# Side-chain changes in a nanobody designed against BarA

The target is BarA from Oscillatoriaceae.

Target sequence: MSNSTELPISDVVVPQTETEKQLAEIWKDVLSVETISIEDRFMDIGGNSINLVEVVNQVTEKMGVSIKARWFFDKHKSTIAELSKEIDAVREQTH

Starting nanobody, numbered sequentially along the chain: DVQLVESGGGLVQPGGSLRLSCAASGFTVRDNSVGWFRQAPGKEREFIGAIVAKSGKTYYEVSEKGRFTISRDNSKNTLYLQMNSLRPEDTAVYYCAADRRRKRQGGKMYWGQGTLVTVSS

The predicted pose of the binder on its target:
Amino acid sequence: MSNSTELPISDVVVPQTETEKQLAEIWKDVLSVETISIEDRFMDIGGNSINLVEVVNQVTEKMGVSIKARWFFDKHKSTIAELSKEIDAVREQTH
Amino acid sequence: DVQLVESGGGLVQPGGSLRLSCAASGFTVRDNSVGWFRQAPGKEREFIGAIVAKSGKTYYEVSEKGRFTISRDNSKNTLYLQMNSLRPEDTAVYYCAADRRRKRQGGKMYWGQGTLVTVSS
Repeated sequence: MSNSTELPISDVVVPQTETEKQLAEIWKDVLSVETISIEDRFMDIGGNSINLVEVVNQVTEKMGVSIKARWFFDKHKSTIAELSKEIDAVREQTH
Repeated sequence: DVQLVESGGGLVQPGGSLRLSCAASGFTVRDNSVGWFRQAPGKEREFIGAIVAKSGKTYYEVSEKGRFTISRDNSKNTLYLQMNSLRPEDTAVYYCAADRRRKRQGGKMYWGQGTLVTVSS
């Protein structure tokens, strides 16, 4: 058993997939935060209409994917975990 | 200090056009994403669109449907909103805003004081 004193904080879910890791780095940069959970909703952790546009732009530039700004207002698409699934689905459609 | 000052509002007839300006100081419009909002009486503040830092790409809320154009002049440190085909429902106070990146504190919105646009016959 690993040492339990090194377990992550229980209310943070860390990125698991490469898409989730890429999104987490973009959100941390845009929101200027050091810690992010893939279950956080963008608008709940400092997101706004202007920095949302910055996320869309960085996803295009760094990940090569065009995403919909409206997804950040959808209860089922506005976390890193949920958005990662949408991005992976888009990548399948364009390949 | 960060300051945003809107100008160019006024009374215009339906179908008319109006260009708003937003003069920025204390930061550059090239290096910070900036945008336009409006607030009609008794309504919540509504996002119109933004221009992304450095690249200058623009984003518009779908409901505006090509009537509004956002641009900037980096040499004058000024953001613009061109509004065409104005309708009475476009009557509002128009605000420019900037999202400034803040180390370790997330994004922070800075707002102008607004300029009134009235569309009425």

Every structure and every effect on binding described here comes from computation, not experiment.

## Mutant 1: R104N

Predicted engagement of the target intensifies with R104N. In the binder's CDR3 loop, Arg104 packs against target Glu34 and forms a salt bridge with it. Asn104 gives up both contacts and makes a backbone-to-backbone hydrogen bond with target Ser32. Binder Gly107 gains a similar bond with target Gly46, and binder Arg101 settles against target Val30. The shorter side chain may let the loop's main chain fit the target more closely. This mutant becomes the template, the design on which further changes are made.

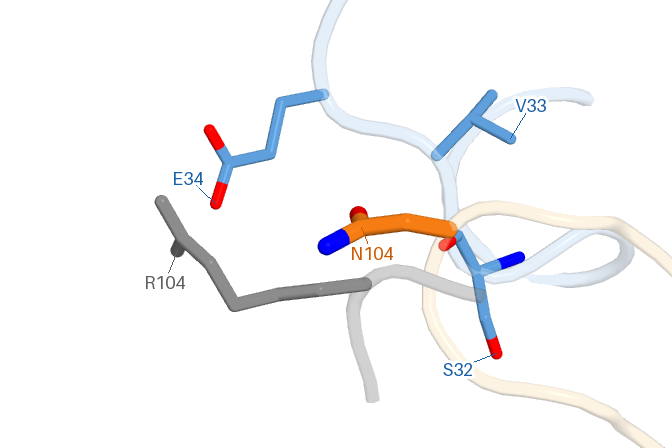
R104N beside target Ser32, Val33 and Glu34, with the old side chain gray, the new one orange and target residues blue. Each close-up shows one of several predicted models, with close polar atoms joined by dashes; the text follows the consensus of the predictions, so the two can differ.

## Mutant 2: K57L

Following K57L, the nanobody is expected to bind about as strongly as before. Lys57, in CDR2, forms a salt bridge with target Glu61, whereas leucine carries no charge and only grazes target Asn57. The bridge seems to contribute little, as is common when water competes for surface charges. The template keeps Lys57.

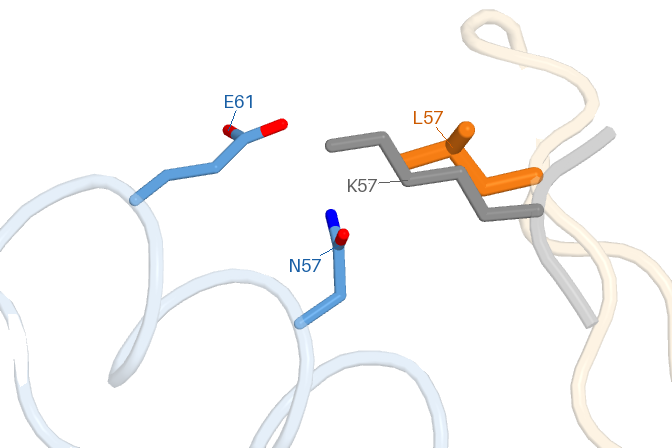
K57L with target Asn57 and Glu61.

## Mutant 3: D99L

When D99L is applied, modelled binding weakens sharply. Asp99, in CDR3, hydrogen-bonds to target Asn48 and Asn51 and packs against both, as well as Ile50, although it lies near the like charge of target Glu54. The leucine mutant cannot be placed reliably on the target, so its contacts are unknown. A likely cause is that a hydrocarbon side chain cannot accept hydrogen bonds from the asparagine amides. Asp99 stays.

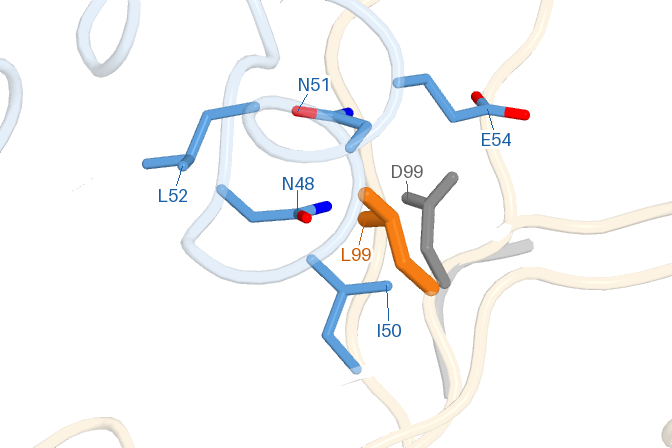
D99L laid onto the template's pose, with target Asn48, Ile50, Asn51 and Glu54.

## Mutant 4: G106P

G106P, compared with the template, is predicted to roughly preserve affinity. Gly106 in CDR3 shares a backbone hydrogen bond with target Leu31, while proline, which has no amide hydrogen, merely brushes that residue. The backbone bonds from binder Asn104 and Gly107 also disappear, as does the packing of binder Asp99 on target Asn48. Binder Val52 gains contact with target Asn57, but the contacts do not readily explain why the losses cost so little. The template keeps Gly106.

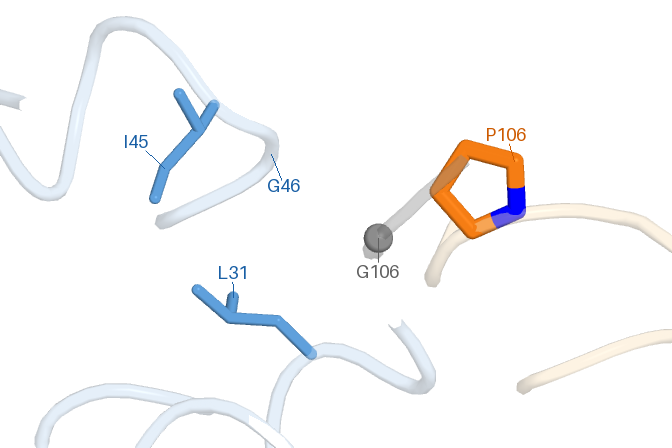
G106P with target Leu31, Ile45 and Gly46.

## Mutant 5: M109L

Under M109L, the computed affinity hardly moves. At this CDR3 position, leucine rests on target Asn48 and Ile50 as methionine does, which suggests that a hydrophobic side chain of similar size is sufficient. Elsewhere, binder Lys103 gains a salt bridge with target Glu34, while binder Asp99 stops packing on target Asn48 and binder Gly106 loses its bond to target Leu31. The change is not carried forward.

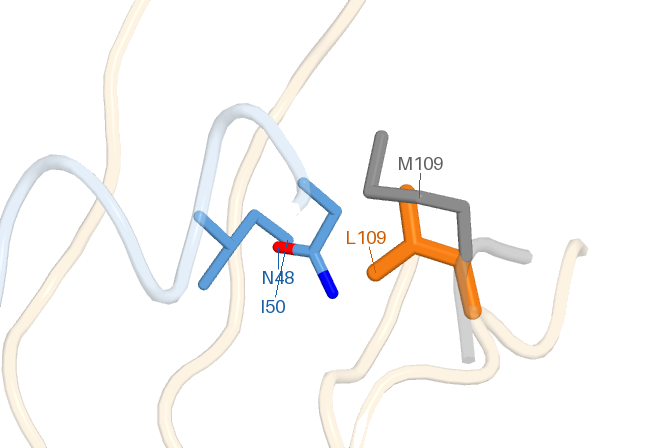
M109L with target Asn48 and Ile50.

## Mutant 6: K57F

Swap in K57F and the nanobody ends up a stronger predicted binder. The salt bridge from Lys57 to target Glu61 gives way to packing of Phe57 against Val53 and Asn57 on a target helix. Binder Ser33, in CDR1, also comes to rest against target Glu54. Since leucine here makes little difference, removing the charge is not enough. The broad, flat ring probably covers helix surface that leucine reaches poorly. The template now carries R104N and K57F.

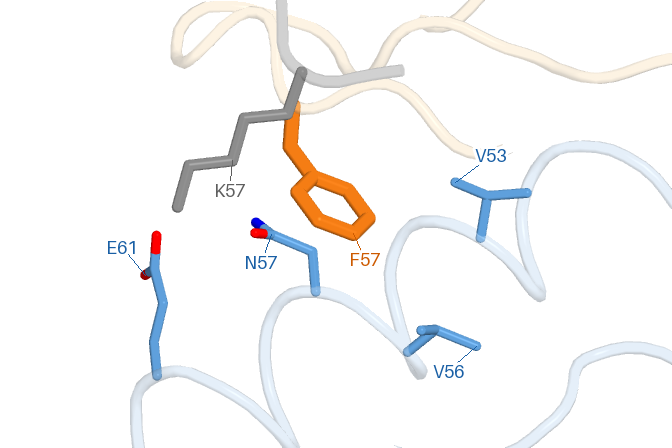
K57F with target Val53, Val56, Asn57 and Glu61.

## Mutant 7: N104D

Modelled engagement of the target by the N104D mutant persists essentially unchanged. Aspartate has nearly the shape of asparagine and keeps the backbone hydrogen bond to target Ser32. It also brings a negative charge close to target Glu34, with no evident penalty. Charge therefore appears to matter less at this CDR3 position than main-chain placement. The template retains Asn104.

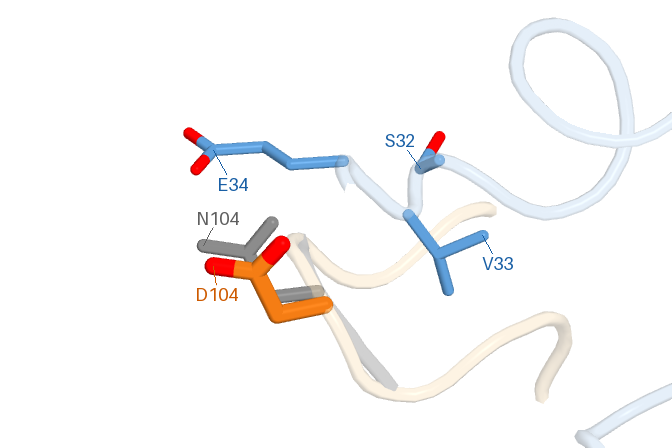
N104D with target Ser32, Val33 and Glu34.

## Mutant 8: Q105D

Following Q105D, the nanobody is predicted to bind more weakly. Gln105 in CDR3 makes only glancing contact with target Leu31, Ser32, Val33 and Gly46, and Asp105 has no consistent partner. Its neighbours suffer too: binder Arg101, Asn104 and Gly106 lose hydrogen bonds to the backbone of target Asp29, Ser32 and Leu31, respectively. A shorter, charged side chain may shift the loop, so even a lightly engaged residue can matter. Gln105 stays.

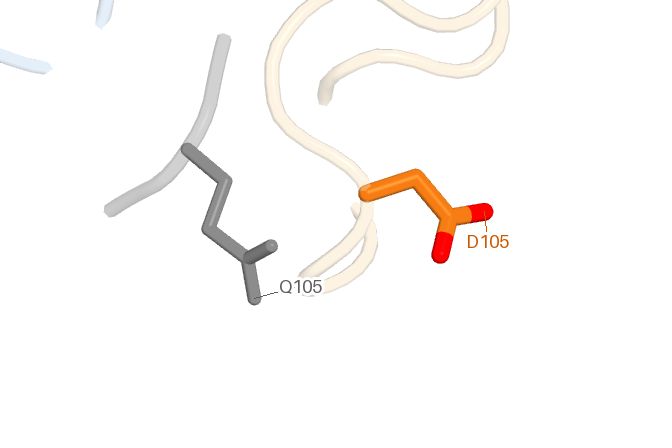
Q105D with the template laid onto the mutant's pose and no target residue near enough to draw.

## Mutant 9: R101K

When R101K is applied, the predicted hold on the target strengthens. Arg101 in CDR3 forms a salt bridge with target Glu54, hydrogen-bonds to the backbone of target Asp29 and Val30, and leans on Val30. Lysine retains just the salt bridge and the Val30 hydrogen bond. The contacts alone do not explain the gain, though the compact ammonium group may fit this site better than a broad guanidinium. R101K joins R104N and K57F in the template.

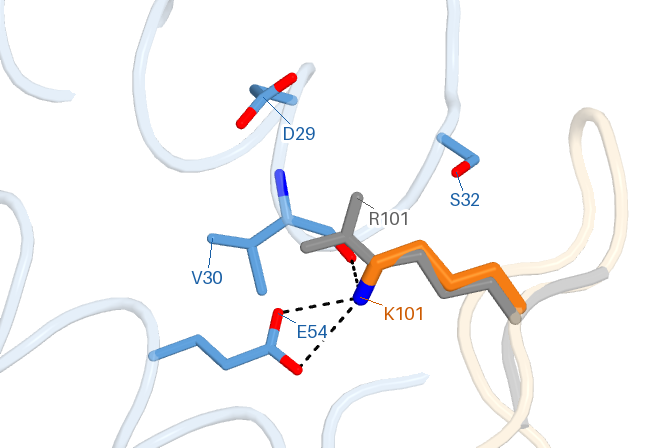
R101K with target Asp29, Val30, Ser32 and Glu54.

## Mutant 10: N104G

Relative to the template, N104G is expected to leave affinity about the same. Glycine removes the side chain entirely, yet the backbone bond to target Ser32 survives, and binder Lys101 gains packing against that serine. This supports the view that position 104 works through its main chain. The template is unchanged.

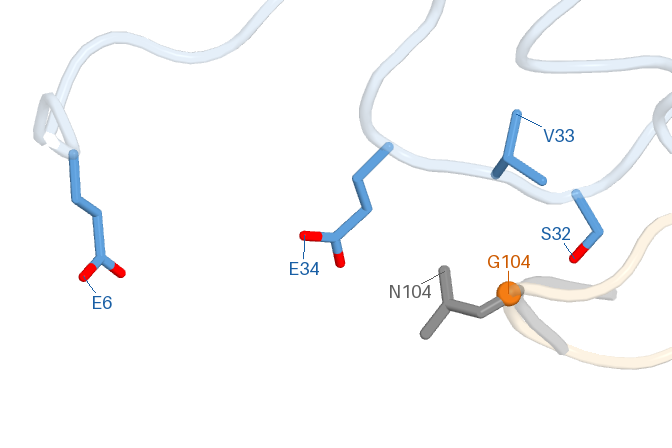
N104G with target Glu6, Ser32, Val33 and Glu34.

## Mutant 11: D99V

Under D99V, the computed affinity moves steeply downward. Valine still touches target Ile50, but it loses aspartate's hydrogen bonds to target Asn48 and Asn51 and the packing on Asn51. Binder Lys101 also shifts its hydrogen bond from the backbone of target Val30 to that of Asp29. Taken with D99L, this suggests that the polar contacts far outweigh any repulsion from target Glu54. Asp99 is retained.

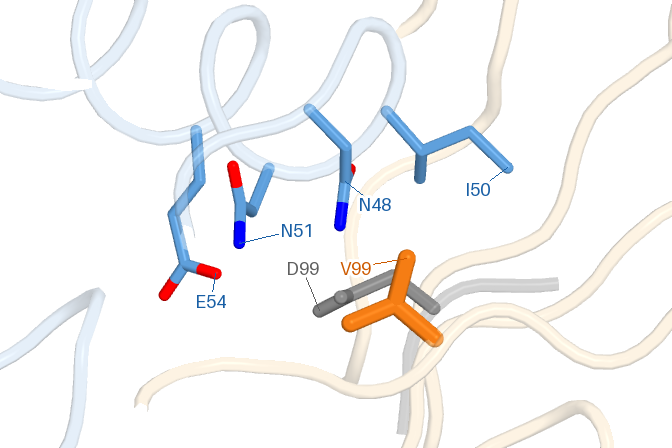
D99V with target Asn48, Ile50, Asn51 and Glu54.

## Mutant 12: N104Y

Swap in N104Y and the result is a weaker predicted binder. Tyrosine keeps the backbone bond to target Ser32 and adds both packing and a hydrogen bond with target Glu34, so lost contacts are not the explanation. Arginine also engages Glu34 from here and also ranks below asparagine, whereas aspartate and glycine match it. Bulk at this position may carry a cost that extra contacts do not repay. Asn104 stays.

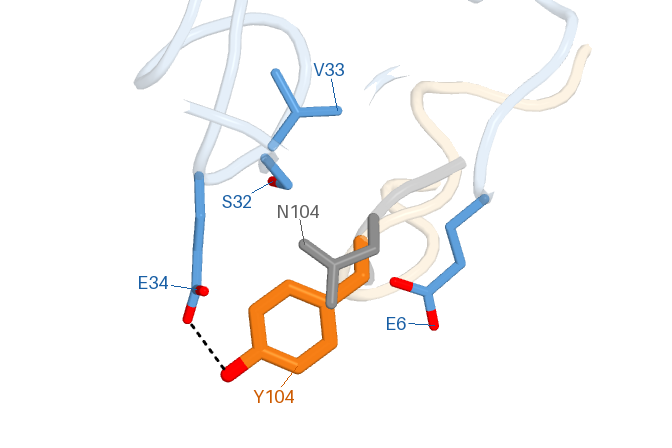
N104Y with target Glu6, Ser32, Val33 and Glu34.

## Mutant 13: Y59L

Engagement of the target by the Y59L mutant is predicted to remain much as it was. Tyr59 in CDR2 lies against target Val53 and Ala69. Leucine keeps the Val53 contact and exchanges Ala69 for target Val56. One nonpolar contact apparently substitutes for another, with no need for the ring or its hydroxyl. The template keeps Tyr59.

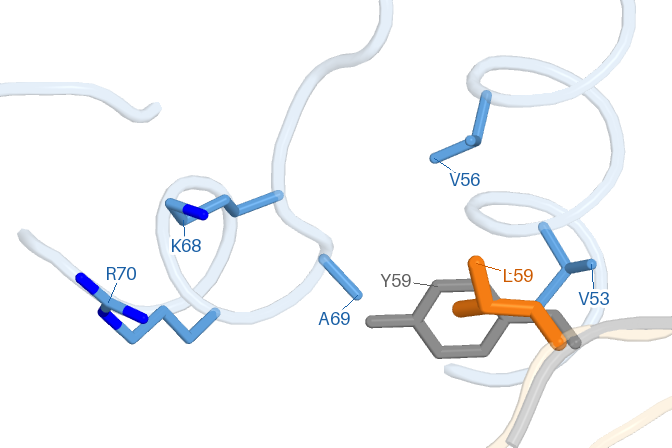
Y59L with target Val53, Val56 and Ala69.

## Mutant 14: M109F

Following M109F, the nanobody is expected to bind less strongly. Phenylalanine meets target Asn48 and Ile50 just as methionine does, but binder Asp99 loses its hydrogen bond and packing with target Asn51. Further along CDR3, Gly106 loses its backbone bond to target Leu31, Gln105 and Gly106 both pair with the backbone of target Ser32, and Asn104 touches target Glu34. Since leucine is tolerated, the larger, rigid ring may be displacing its neighbours, notably Asp99. Met109 remains.

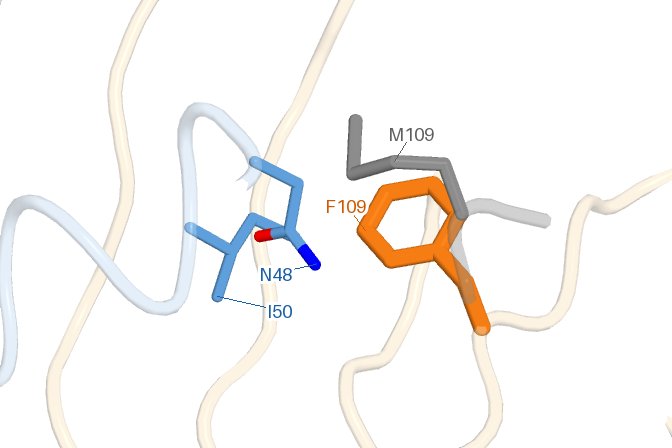
M109F with target Asn48 and Ile50.

## Mutant 15: K101H

When K101H is applied, modelled binding weakens. Histidine preserves the hydrogen bond to the backbone of target Val30, packs against target Val30 and Ser32, and hydrogen-bonds to Ser32. However, the salt bridge with target Glu54 becomes an ordinary hydrogen bond, and binder Ala50 loses contact with target Val53. Histidine is mostly uncharged at neutral pH, so the added contacts probably fail to replace the ion pair. Lys101 stays.

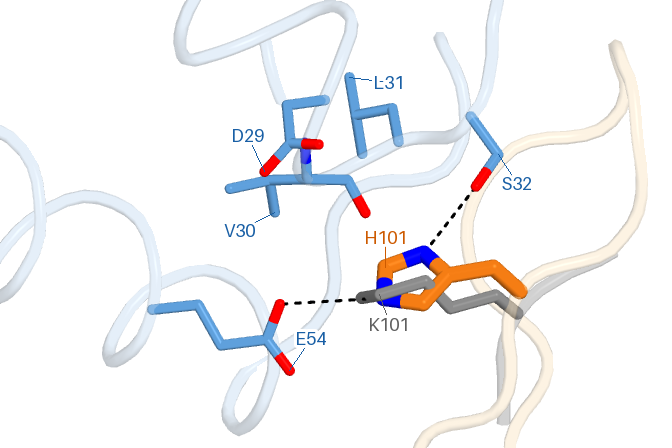
K101H with target Val30, Ser32 and Glu54.

## Mutant 16: Y59M

Y59M, compared with the template, is predicted to maintain similar affinity. Flexible methionine keeps tyrosine's contacts with target Val53 and Ala69 and also reaches Val56, while binder Asn104 gains packing on target Glu34. As with leucine, this patch seems to accept nonpolar side chains of quite different shapes. The change is not adopted.

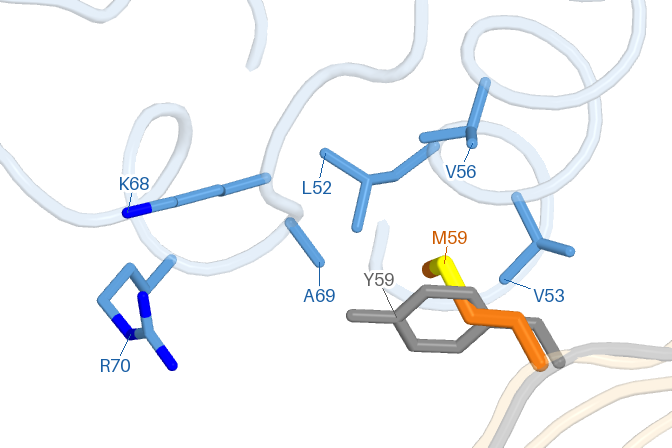
Y59M with target Val53, Val56 and Ala69.

## Mutant 17: G106L

Under G106L, the predicted affinity moves downward. Glycine's backbone bond with target Leu31 is replaced by a faint contact between leucine and target Val33. Binder Lys101, Asn104 and Gly107 lose their hydrogen bonds to the backbone of target Val30, Ser32 and Gly46, respectively. Proline is tolerated despite similar losses, so glycine itself is not essential. Leucine's bulk or the disturbance at position 101 may make the difference, although proline was tested on an earlier template. Gly106 stays.

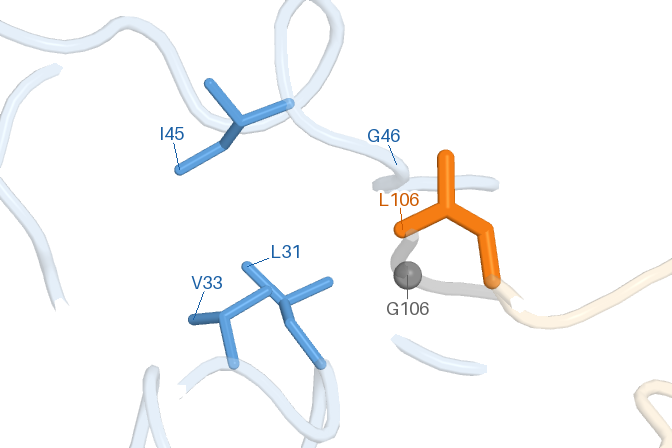
G106L with target Leu31, Val33, Ile45 and Gly46.

## Mutant 18: K101V

Swap in K101V and the nanobody ends up a far weaker predicted binder. Short, uncharged valine makes no lasting contact with the target. Neighbouring binder Arg100 takes over the salt bridge with target Glu54 and the hydrogen bond to target Val30, while binder Asn104 and Gly106 lose their backbone bonds to target Ser32 and Leu31. The loop seems to rearrange to supply a positive charge, at the expense of its overall fit. Lys101 is retained.

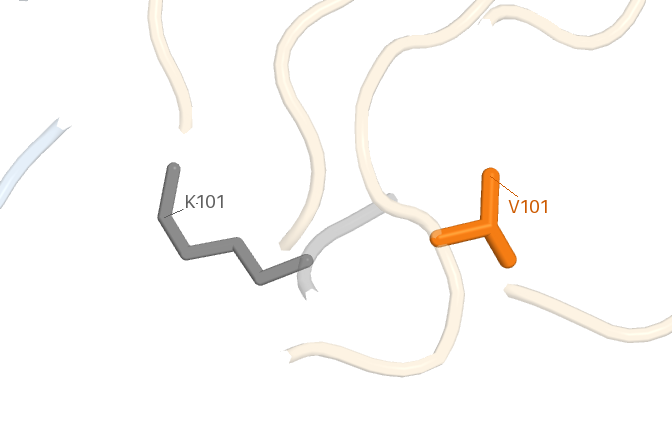
K101V with the template laid onto the mutant's pose and no target residue near enough to draw.

## The resulting design: K57F, R101K and R104N

The best design in the series is mutant 9, which carries K57F, R101K and R104N. It is predicted to bind far better than the starting nanobody, and its interface is modelled with moderate confidence.

Final sequence: DVQLVESGGGLVQPGGSLRLSCAASGFTVRDNSVGWFRQAPGKEREFIGAIVAKSGFTYYEVSEKGRFTISRDNSKNTLYLQMNSLRPEDTAVYYCAADRKRKNQGGKMYWGQGTLVTVSS

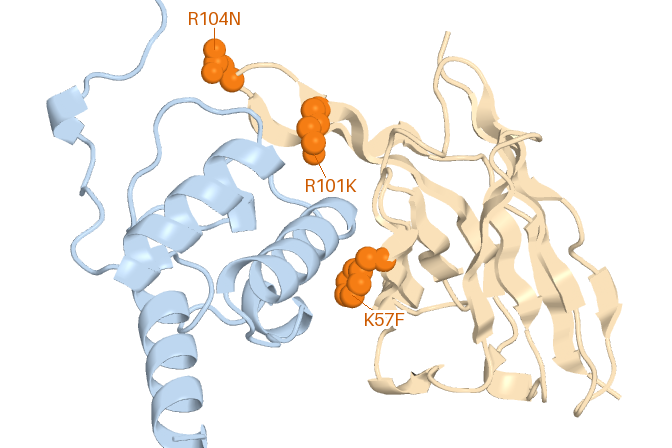
The final complex, with the target pale blue, the binder pale orange and the side chains changed by K57F, R101K and R104N as orange spheres.

## What BarA wants from a binder

The predictions favor nonpolar cover for target Ile50, Val53, Val56 and Ala69. The binder supplies it through framework Phe37 and Phe47, CDR2 Ala50, Val52, Phe57 and Tyr59, and CDR3 Met109. Position 57 does best with an aromatic ring, position 59 accepts tyrosine, leucine or methionine, and position 109 accepts methionine or leucine.

The most sensitive binder positions tested are polar. Position 99 favors aspartate, which hydrogen-bonds to target Asn48 and Asn51. Position 101 favors a positive charge, preferably lysine, between target Glu54 and the backbone of Val30. Binder residues 104, 106 and 107 add main-chain bonds to target Ser32, Leu31 and Gly46, and small side chains suit 104 and 106.

The predictions argue most strongly against hydrophobic replacements at binder positions 99 and 101. They also disfavor histidine at 101, large side chains at 104, aspartate at 105, leucine at 106 and phenylalanine at 109, even where such changes add contacts.